The target, a VapC family toxin from a type II toxin-antitoxin system of the PVC group: MIILDTDHLSILQYASPKSESLSRRLVESDEAVFATVISLEEQSRGWISVLGRYSSDLTKQVQCYQRICEMHLFYSAWNLLTFSDTAAGHFERLRREKVRIGSSDLKVASIALSQDALLLTANTRDFEKVRDLRSEDWLGD

The starting minibinder, 76 residues long: MKLEELFEEFLKIAKDPQLKERAKEALEIVENAGGLPNKDEKAQVYNLLLFIKISPPVTPEEKKLAKEIVRELAKQ

Co-folded model of the target and the binder:
Amino acid sequence: MIILDTDHLSILQYASPKSESLSRRLVESDEAVFATVISLEEQSRGWISVLGRYSSDLTKQVQCYQRICEMHLFYSAWNLLTFSDTAAGHFERLRREKVRIGSSDLKVASIALSQDALLLTANTRDFEKVRDLRSEDWLGD
Amino acid sequence: MKLEELFEEFLKIAKDPQLKERAKEALEIVENAGGLPNKDEKAQVYNLLLFIKISPPVTPEEKKLAKEIVRELAKQ
Repeated sequence: MIILDTDHLSILQYASPKSESLSRRLVESDEAVFATVISLEEQSRGWISVLGRYSSDLTKQVQCYQRICEMHLFYSAWNLLTFSDTAAGHFERLRREKVRIGSSDLKVASIALSQDALLLTANTRDFEKVRDLRSEDWLGD
Repeated sequence: MKLEELFEEFLKIAKDPQLKERAKEALEIVENAGGLPNKDEKAQVYNLLLFIKISPPVTPEEKKLAKEIVRELAKQ
């Protein structure tokens, strides 16, 4: 099983320059590929914050709601892993072990541990702090 | 062209209507490109093939053909 962190998922979402090579490598892999609800939460918070910032600018709000609709359609194509009771158990354990990474990243790590999955992320330095987590950066050269 | 032939083979074996529809979209892109898709067209085809991979259920035979199509795209 392969899990995409938000940075990898965004490359596919916006057809960024590395989208072709990433998609090819993912299709060639025998592993099933998943996203997590944490990416959806992060992007949703971002757009809700933009709407709040531009509360008096209807042109910006029009653009923002269009992006929210596009985000919904994109995520509807994916099987999303949730933050399960098993993942919550890993999260609590990692907090007790004083693993110092951001709360959202710790939730992603916990989901990946619960699935015994390979996490694809550009932030391998932070995720290396999580024992037994496999992570790789497929956006590198 | 071998690429178009591989997509036609996929369409013959695919059972799920959504997988068939996506394979038809990808084949149309390749046909409109004369079997030689440019970089942006290849990216669209790779994204459609990725959707086939992430959509359960996919048979082992469908998965094998998708890998062959990806390899054929990469030769160009």

The site on the target combined hydrophobic residues, including Leu12, Leu26, Val27, Val33 and Trp78, with charged ones such as Glu20, Arg24, Glu28 and Asp30. Every structure and binding outcome here was computed, not measured.

## L49Y/L50F

The first mutant put aromatic rings in place of Leu49 and Leu50 on binder helix 3. Their contacts were unknown, since the starting design could not be placed reliably. Once L49Y/L50F was introduced, predicted binding weakened. The placement stayed uncertain, leaving no contacts to explain why.

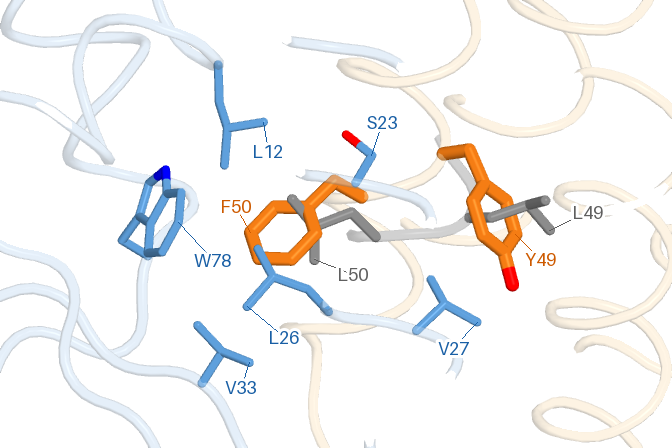
L49Y and L50F near target Leu12, Leu26, Val27 and Trp78, with old side chains gray, new ones orange and target residues blue. Each close-up shows one of several predicted models, with close polar atoms joined by dashes; the description keeps to bonds found in a majority of the models.

## N47H/V70S

Binder Asn47 on helix 3 and Val70 on helix 4 likewise had no known partners. Set against the starting design, N47H/V70S was a stronger binder in the model and became the parent. Ser70 packed against target Glu28 and hydrogen-bonded to it, while His47 only grazed target Leu12. The new hydroxyl may have helped settle the interface, though neither change was tested alone.

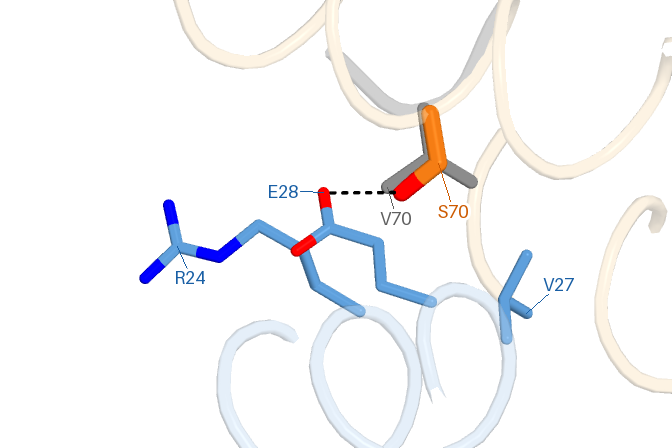
V70S beside target Arg24, Val27 and Glu28.

## I54M/S70V

Binder Ile54, on helix 3, rested against target Trp78, and Ser70 bonded to target Glu28. Compared with the parent, I54M/S70V was predicted to reduce affinity. The binder lost its defined position. Valine cannot supply serine's hydrogen bond, but the methionine may also have contributed.

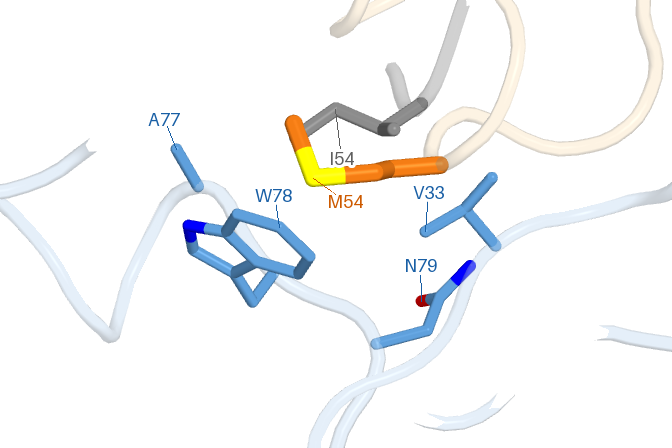
I54M near target Val33, Ala77, Trp78 and Asn79.

## F51M

Phe51, on binder helix 3, leaned on target Ala77. With F51M, the modelled association improved greatly, and this mutant became the parent. Met51 only brushed target Ala77 and Trp78, and binder Lys53 stopped packing against target Leu26. These contacts hardly explain the gain; perhaps a flexible chain fitted more easily than a rigid ring.

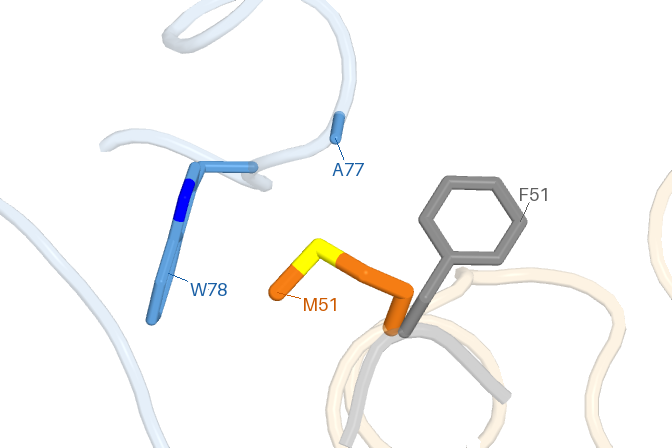
F51M beside target Ala77 and Trp78.

## Y46E/K53V/R71I

Binder Tyr46 lay across target Glu20, Ser23 and Arg24. Along the same helix, Lys53 touched target Val27 and hydrogen-bonded to the target backbone at Leu26, Ser29 and Glu31, while Arg71 on helix 4 met target Glu28. Once Y46E/K53V/R71I was made, the predicted grip was far looser than the parent's.

All three replacements kept their packing partners, but the backbone bonds vanished, as did binder Lys67's salt bridge to target Asp30. Losing those polar links and placing an acid near Glu20 were both plausible costs.

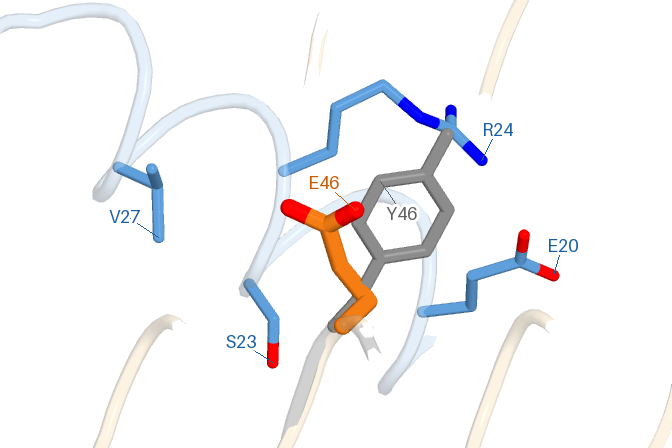
Y46E near target Glu20, Ser23 and Arg24.

## K39L/L50I

On binder helix 3, Lys39 skimmed target Glu20, and Leu50 nestled among target Leu12, Leu26 and Val27. Introducing K39L/L50I made computed binding much weaker. Leu39 remained peripheral, while Ile50 traded target Leu12 for Ser23 and Trp78. Binder Ala43 and Leu49 lost packing and Ser70 lost its hydrogen bond, suggesting that isoleucine's branching near the backbone shifted the fit.

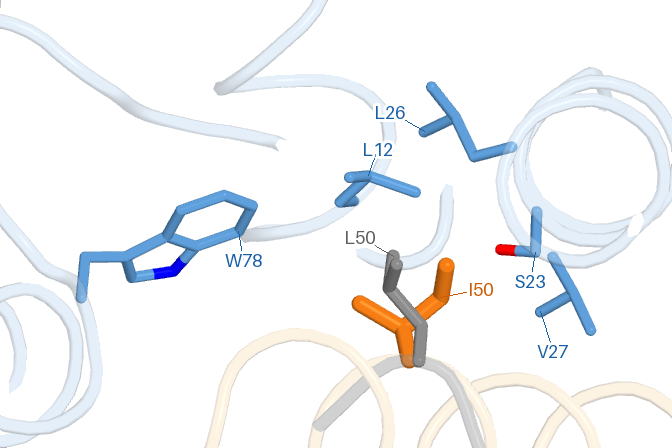
L50I among target Leu12, Ser23, Leu26, Val27 and Trp78.

## K39V/L49Q/S70Q

Binder Lys39 grazed target Glu20, Leu49 touched target Val27, and Ser70 contacted both Val27 and Glu28. Set against the parent, K39V/L49Q/S70Q was a far weaker binder in the prediction. No dependable arrangement emerged. Glutamine may have been too polar at position 49 or too long at 70.

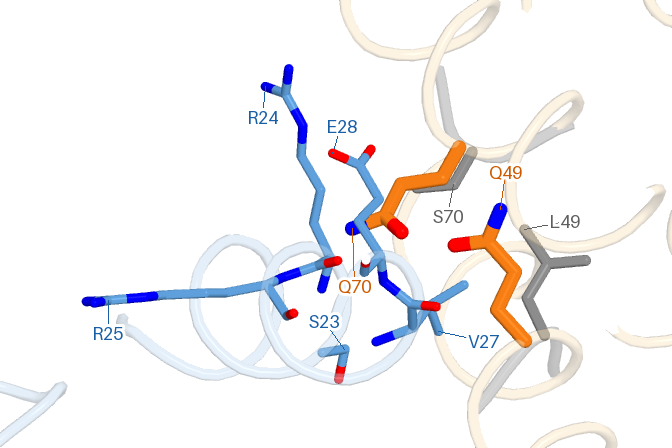
S70Q and L49Q laid onto the parent's pose, near target Arg24, Val27 and Glu28.

## Y46F

This change removed only the hydroxyl of binder Tyr46, which lay against target Glu20, Ser23 and Arg24. Compared with the parent, Y46F was predicted to lower affinity. The ring kept Glu20 and Arg24 but lost Ser23, and binder Lys53 regained packing against target Leu26. The hydroxyl probably suited this polar patch, although no hydrogen bond was identified.

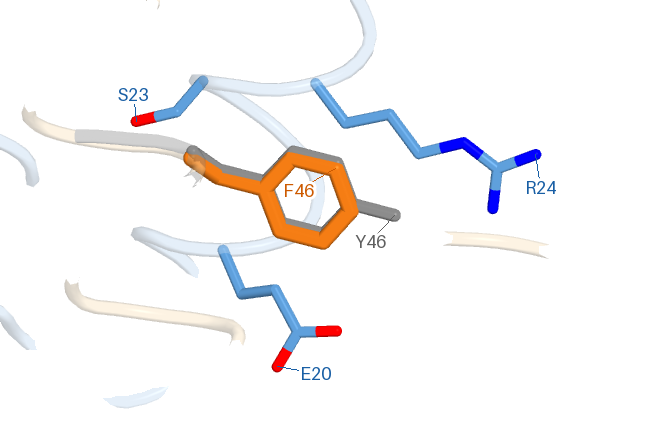
Y46F beside target Glu20, Ser23 and Arg24.

## R22M/L49Y/A66P

Arg22 on binder helix 2 just reached target Ala77. Binder Leu49 pressed against target Val27, which Ala66 on helix 4 touched lightly. With R22M/L49Y/A66P, the modelled association deteriorated sharply. The binder could no longer be placed reliably. Proline may have disrupted helix 4, or tyrosine may have crowded Val27.

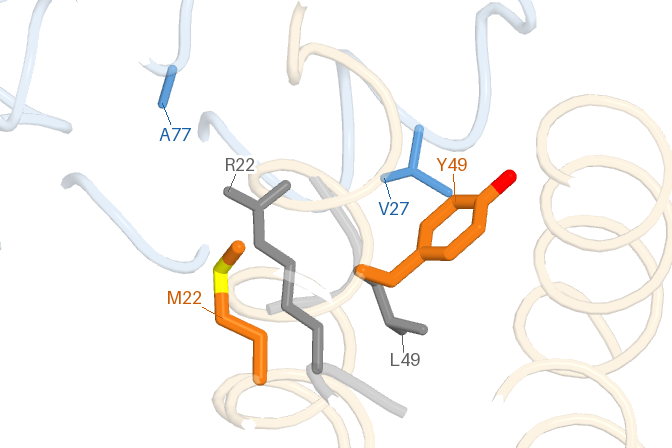
L49Y and R22M with target Val27 and Ala77.

## A43G/I54L

On binder helix 3, Ala43 sat against target Glu20 and Ile54 against target Trp78. Once A43G/I54L was made, the binder was expected to hold on more loosely than the parent. Leu54 reached target Val33 as well as Trp78, but Gly43 scarcely met Glu20. Glycine's missing methyl group and poor helix propensity may have outweighed the added contact.

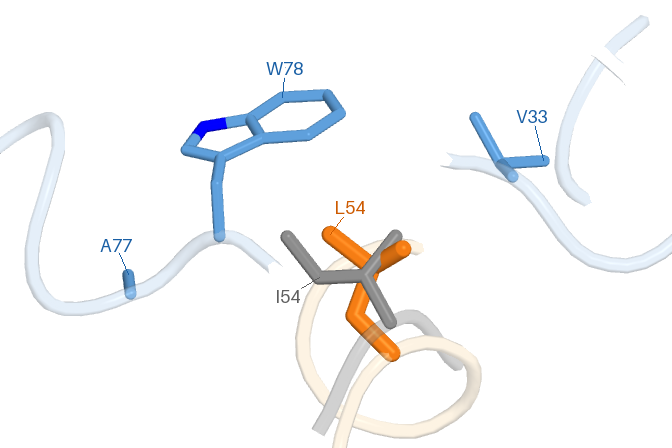
I54L near target Val33, Ala77 and Trp78.

## Y46E/R71K

Binder Tyr46 covered target Glu20, Ser23 and Arg24, and Arg71 touched target Glu28. Once Y46E/R71K was introduced, predicted binding became far weaker. The placement was too uncertain to give contacts. Since lysine preserved the charge at 71, the likelier cause was swapping a broad ring for an acid near Glu20.

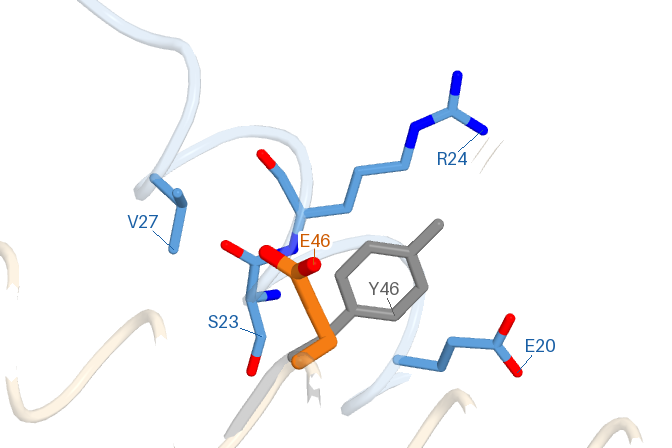
Y46E laid onto the parent's pose, near target Glu20, Ser23 and Arg24.

## R71K/A74S

On binder helix 4, Arg71 rested on target Glu28 and Ala74 brushed target Arg24. Set against the parent, R71K/A74S was a roughly equivalent binder in the model and was not kept. Lys71 still packed against Glu28, and Ser74 grazed Arg24 and Glu28. Both positions apparently tolerated conservative changes.

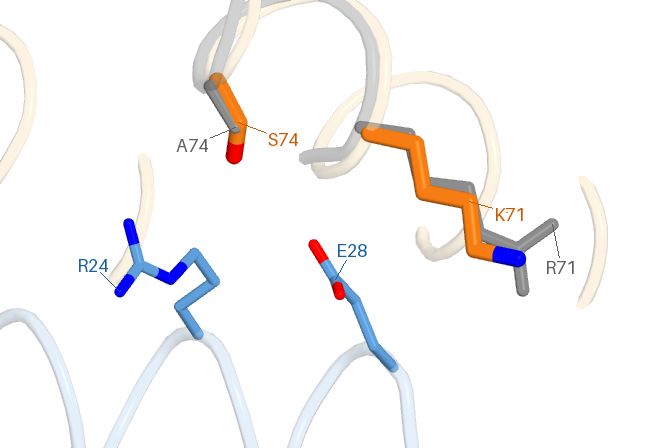
R71K and A74S beside target Arg24 and Glu28.

## L49F/K67R

Binder Leu49 contacted target Val27, while Lys67 on helix 4 touched target Glu28 and formed a salt bridge with Asp30. Compared with the parent, L49F/K67R was predicted to cut affinity sharply. No reliable complex emerged. Arginine kept the charge, so bulk at 49 was a reasonable suspect, though arginine's different shape could also have mattered.

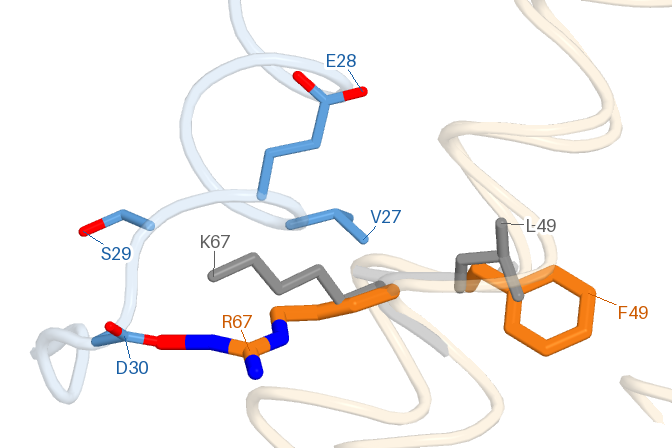
K67R and L49F near target Val27, Glu28 and Asp30.

## A43G/L50F/K53F

Binder Ala43 met target Glu20, Leu50 sat among target Leu12, Leu26 and Val27, and Lys53 bonded to the target backbone. With A43G/L50F/K53F, the computed association worsened greatly. The binder's position became uncertain. Phenylalanine could not replace lysine's hydrogen bonds and may have overfilled the space at 50.

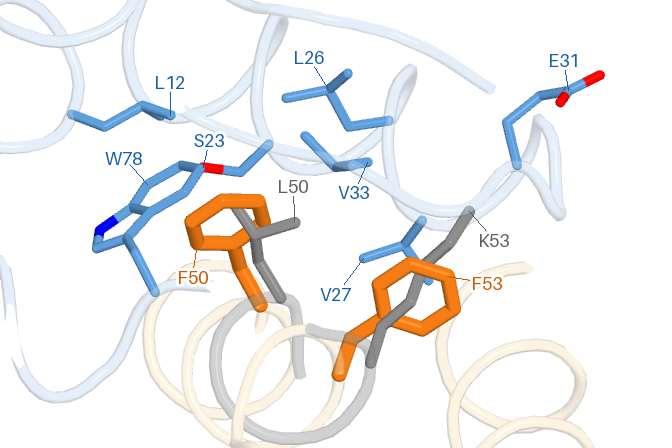
L50F and K53F near target Leu12, Leu26, Val27 and Glu31.

## L50V/K53H

This mutant shortened binder Leu50 in that same hydrophobic patch and replaced Lys53, the partner of the target backbone. Once L50V/K53H was made, the predicted hold was far looser than the parent's. No trustworthy contacts remained to inspect. Valine may have underfilled the patch, and histidine probably lacked lysine's reach and steady positive charge.

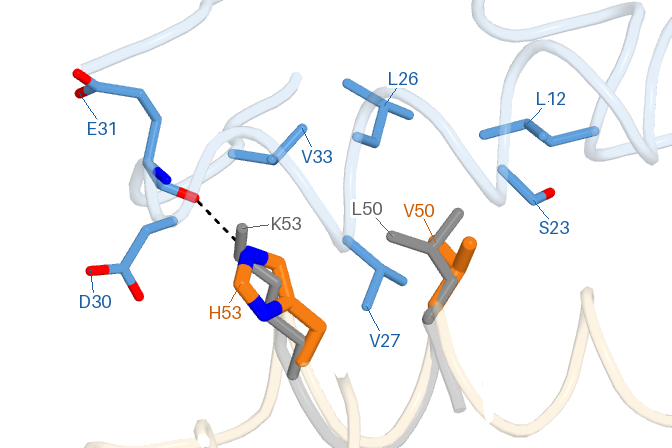
K53H and L50V near target Leu12, Leu26, Val27 and Glu31.

## K2T/I54V/R71K

Binder Lys2, in a loop, had no lasting target contact, while Ile54 touched target Trp78 and Arg71 touched target Glu28. Once K2T/I54V/R71K was introduced, predicted binding tightened, and the changes were kept.

Thr2 made no steady contact and Lys71 retained Glu28. Val54 packed against target Val33 and Trp78, and binder Pro56 gained contacts with target Trp78 and Asn79. The smaller valine may have let the proline's loop approach, although that change was not isolated.

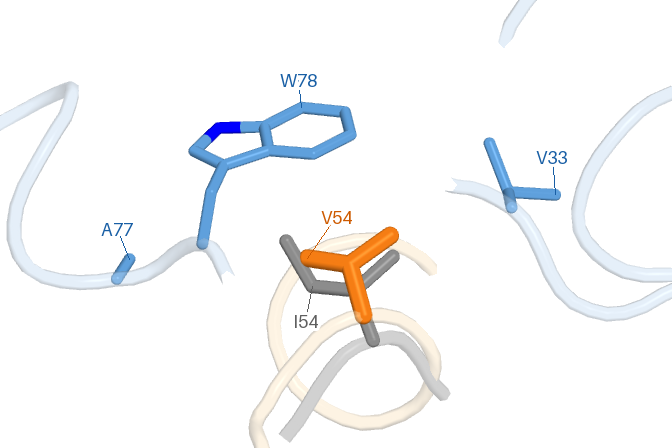
I54V beside target Val33, Ala77 and Trp78.

## What the target wants

The best design carried K2T/N47H/F51M/I54V/V70S/R71K. It had a confidently modelled interface and was predicted to bind far better than the start.

Its sequence: MTLEELFEEFLKIAKDPQLKERAKEALEIVENAGGLPNKDEKAQVYHLLLMIKVSPPVTPEEKKLAKEISKELAKQ

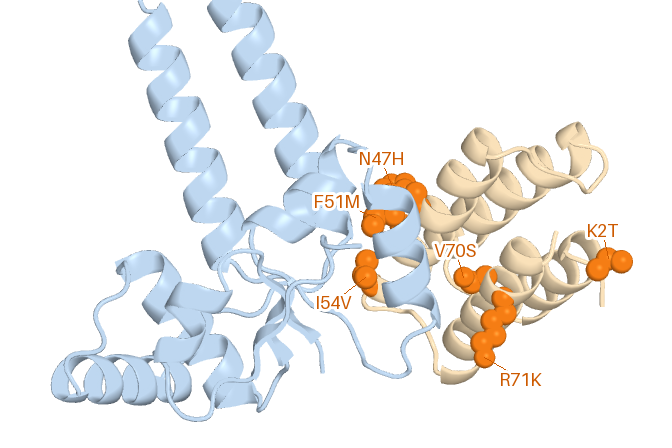
The final complex, with the target pale blue, the binder pale orange and side chains that differ from the start as orange spheres.

The predictions favored an interface carried by binder helices 3 and 4. At its center were leucines at 49 and 50 against target Val27, with Leu50 also reaching target Leu12 and Leu26, and Lys53 donating hydrogen bonds to the target backbone. On one side, binder Ala43 and Tyr46 covered the patch around target Glu20. On the other, flexible Met51, compact Val54 and Pro56 gathered around target Trp78, with methionine in place of phenylalanine giving the clearest single gain.

On binder helix 4, the model favored a small hydrogen-bonding serine at 70 for target Glu28, lysine at 67 for target Asp30, and lysine or arginine at 71. It disfavored removing Tyr46's hydroxyl. Other changes to avoid, seen only in combinations, were an acid at 46, replacements for Leu49, Leu50 or Lys53, and glycine at 43 or proline at 66 within the helices.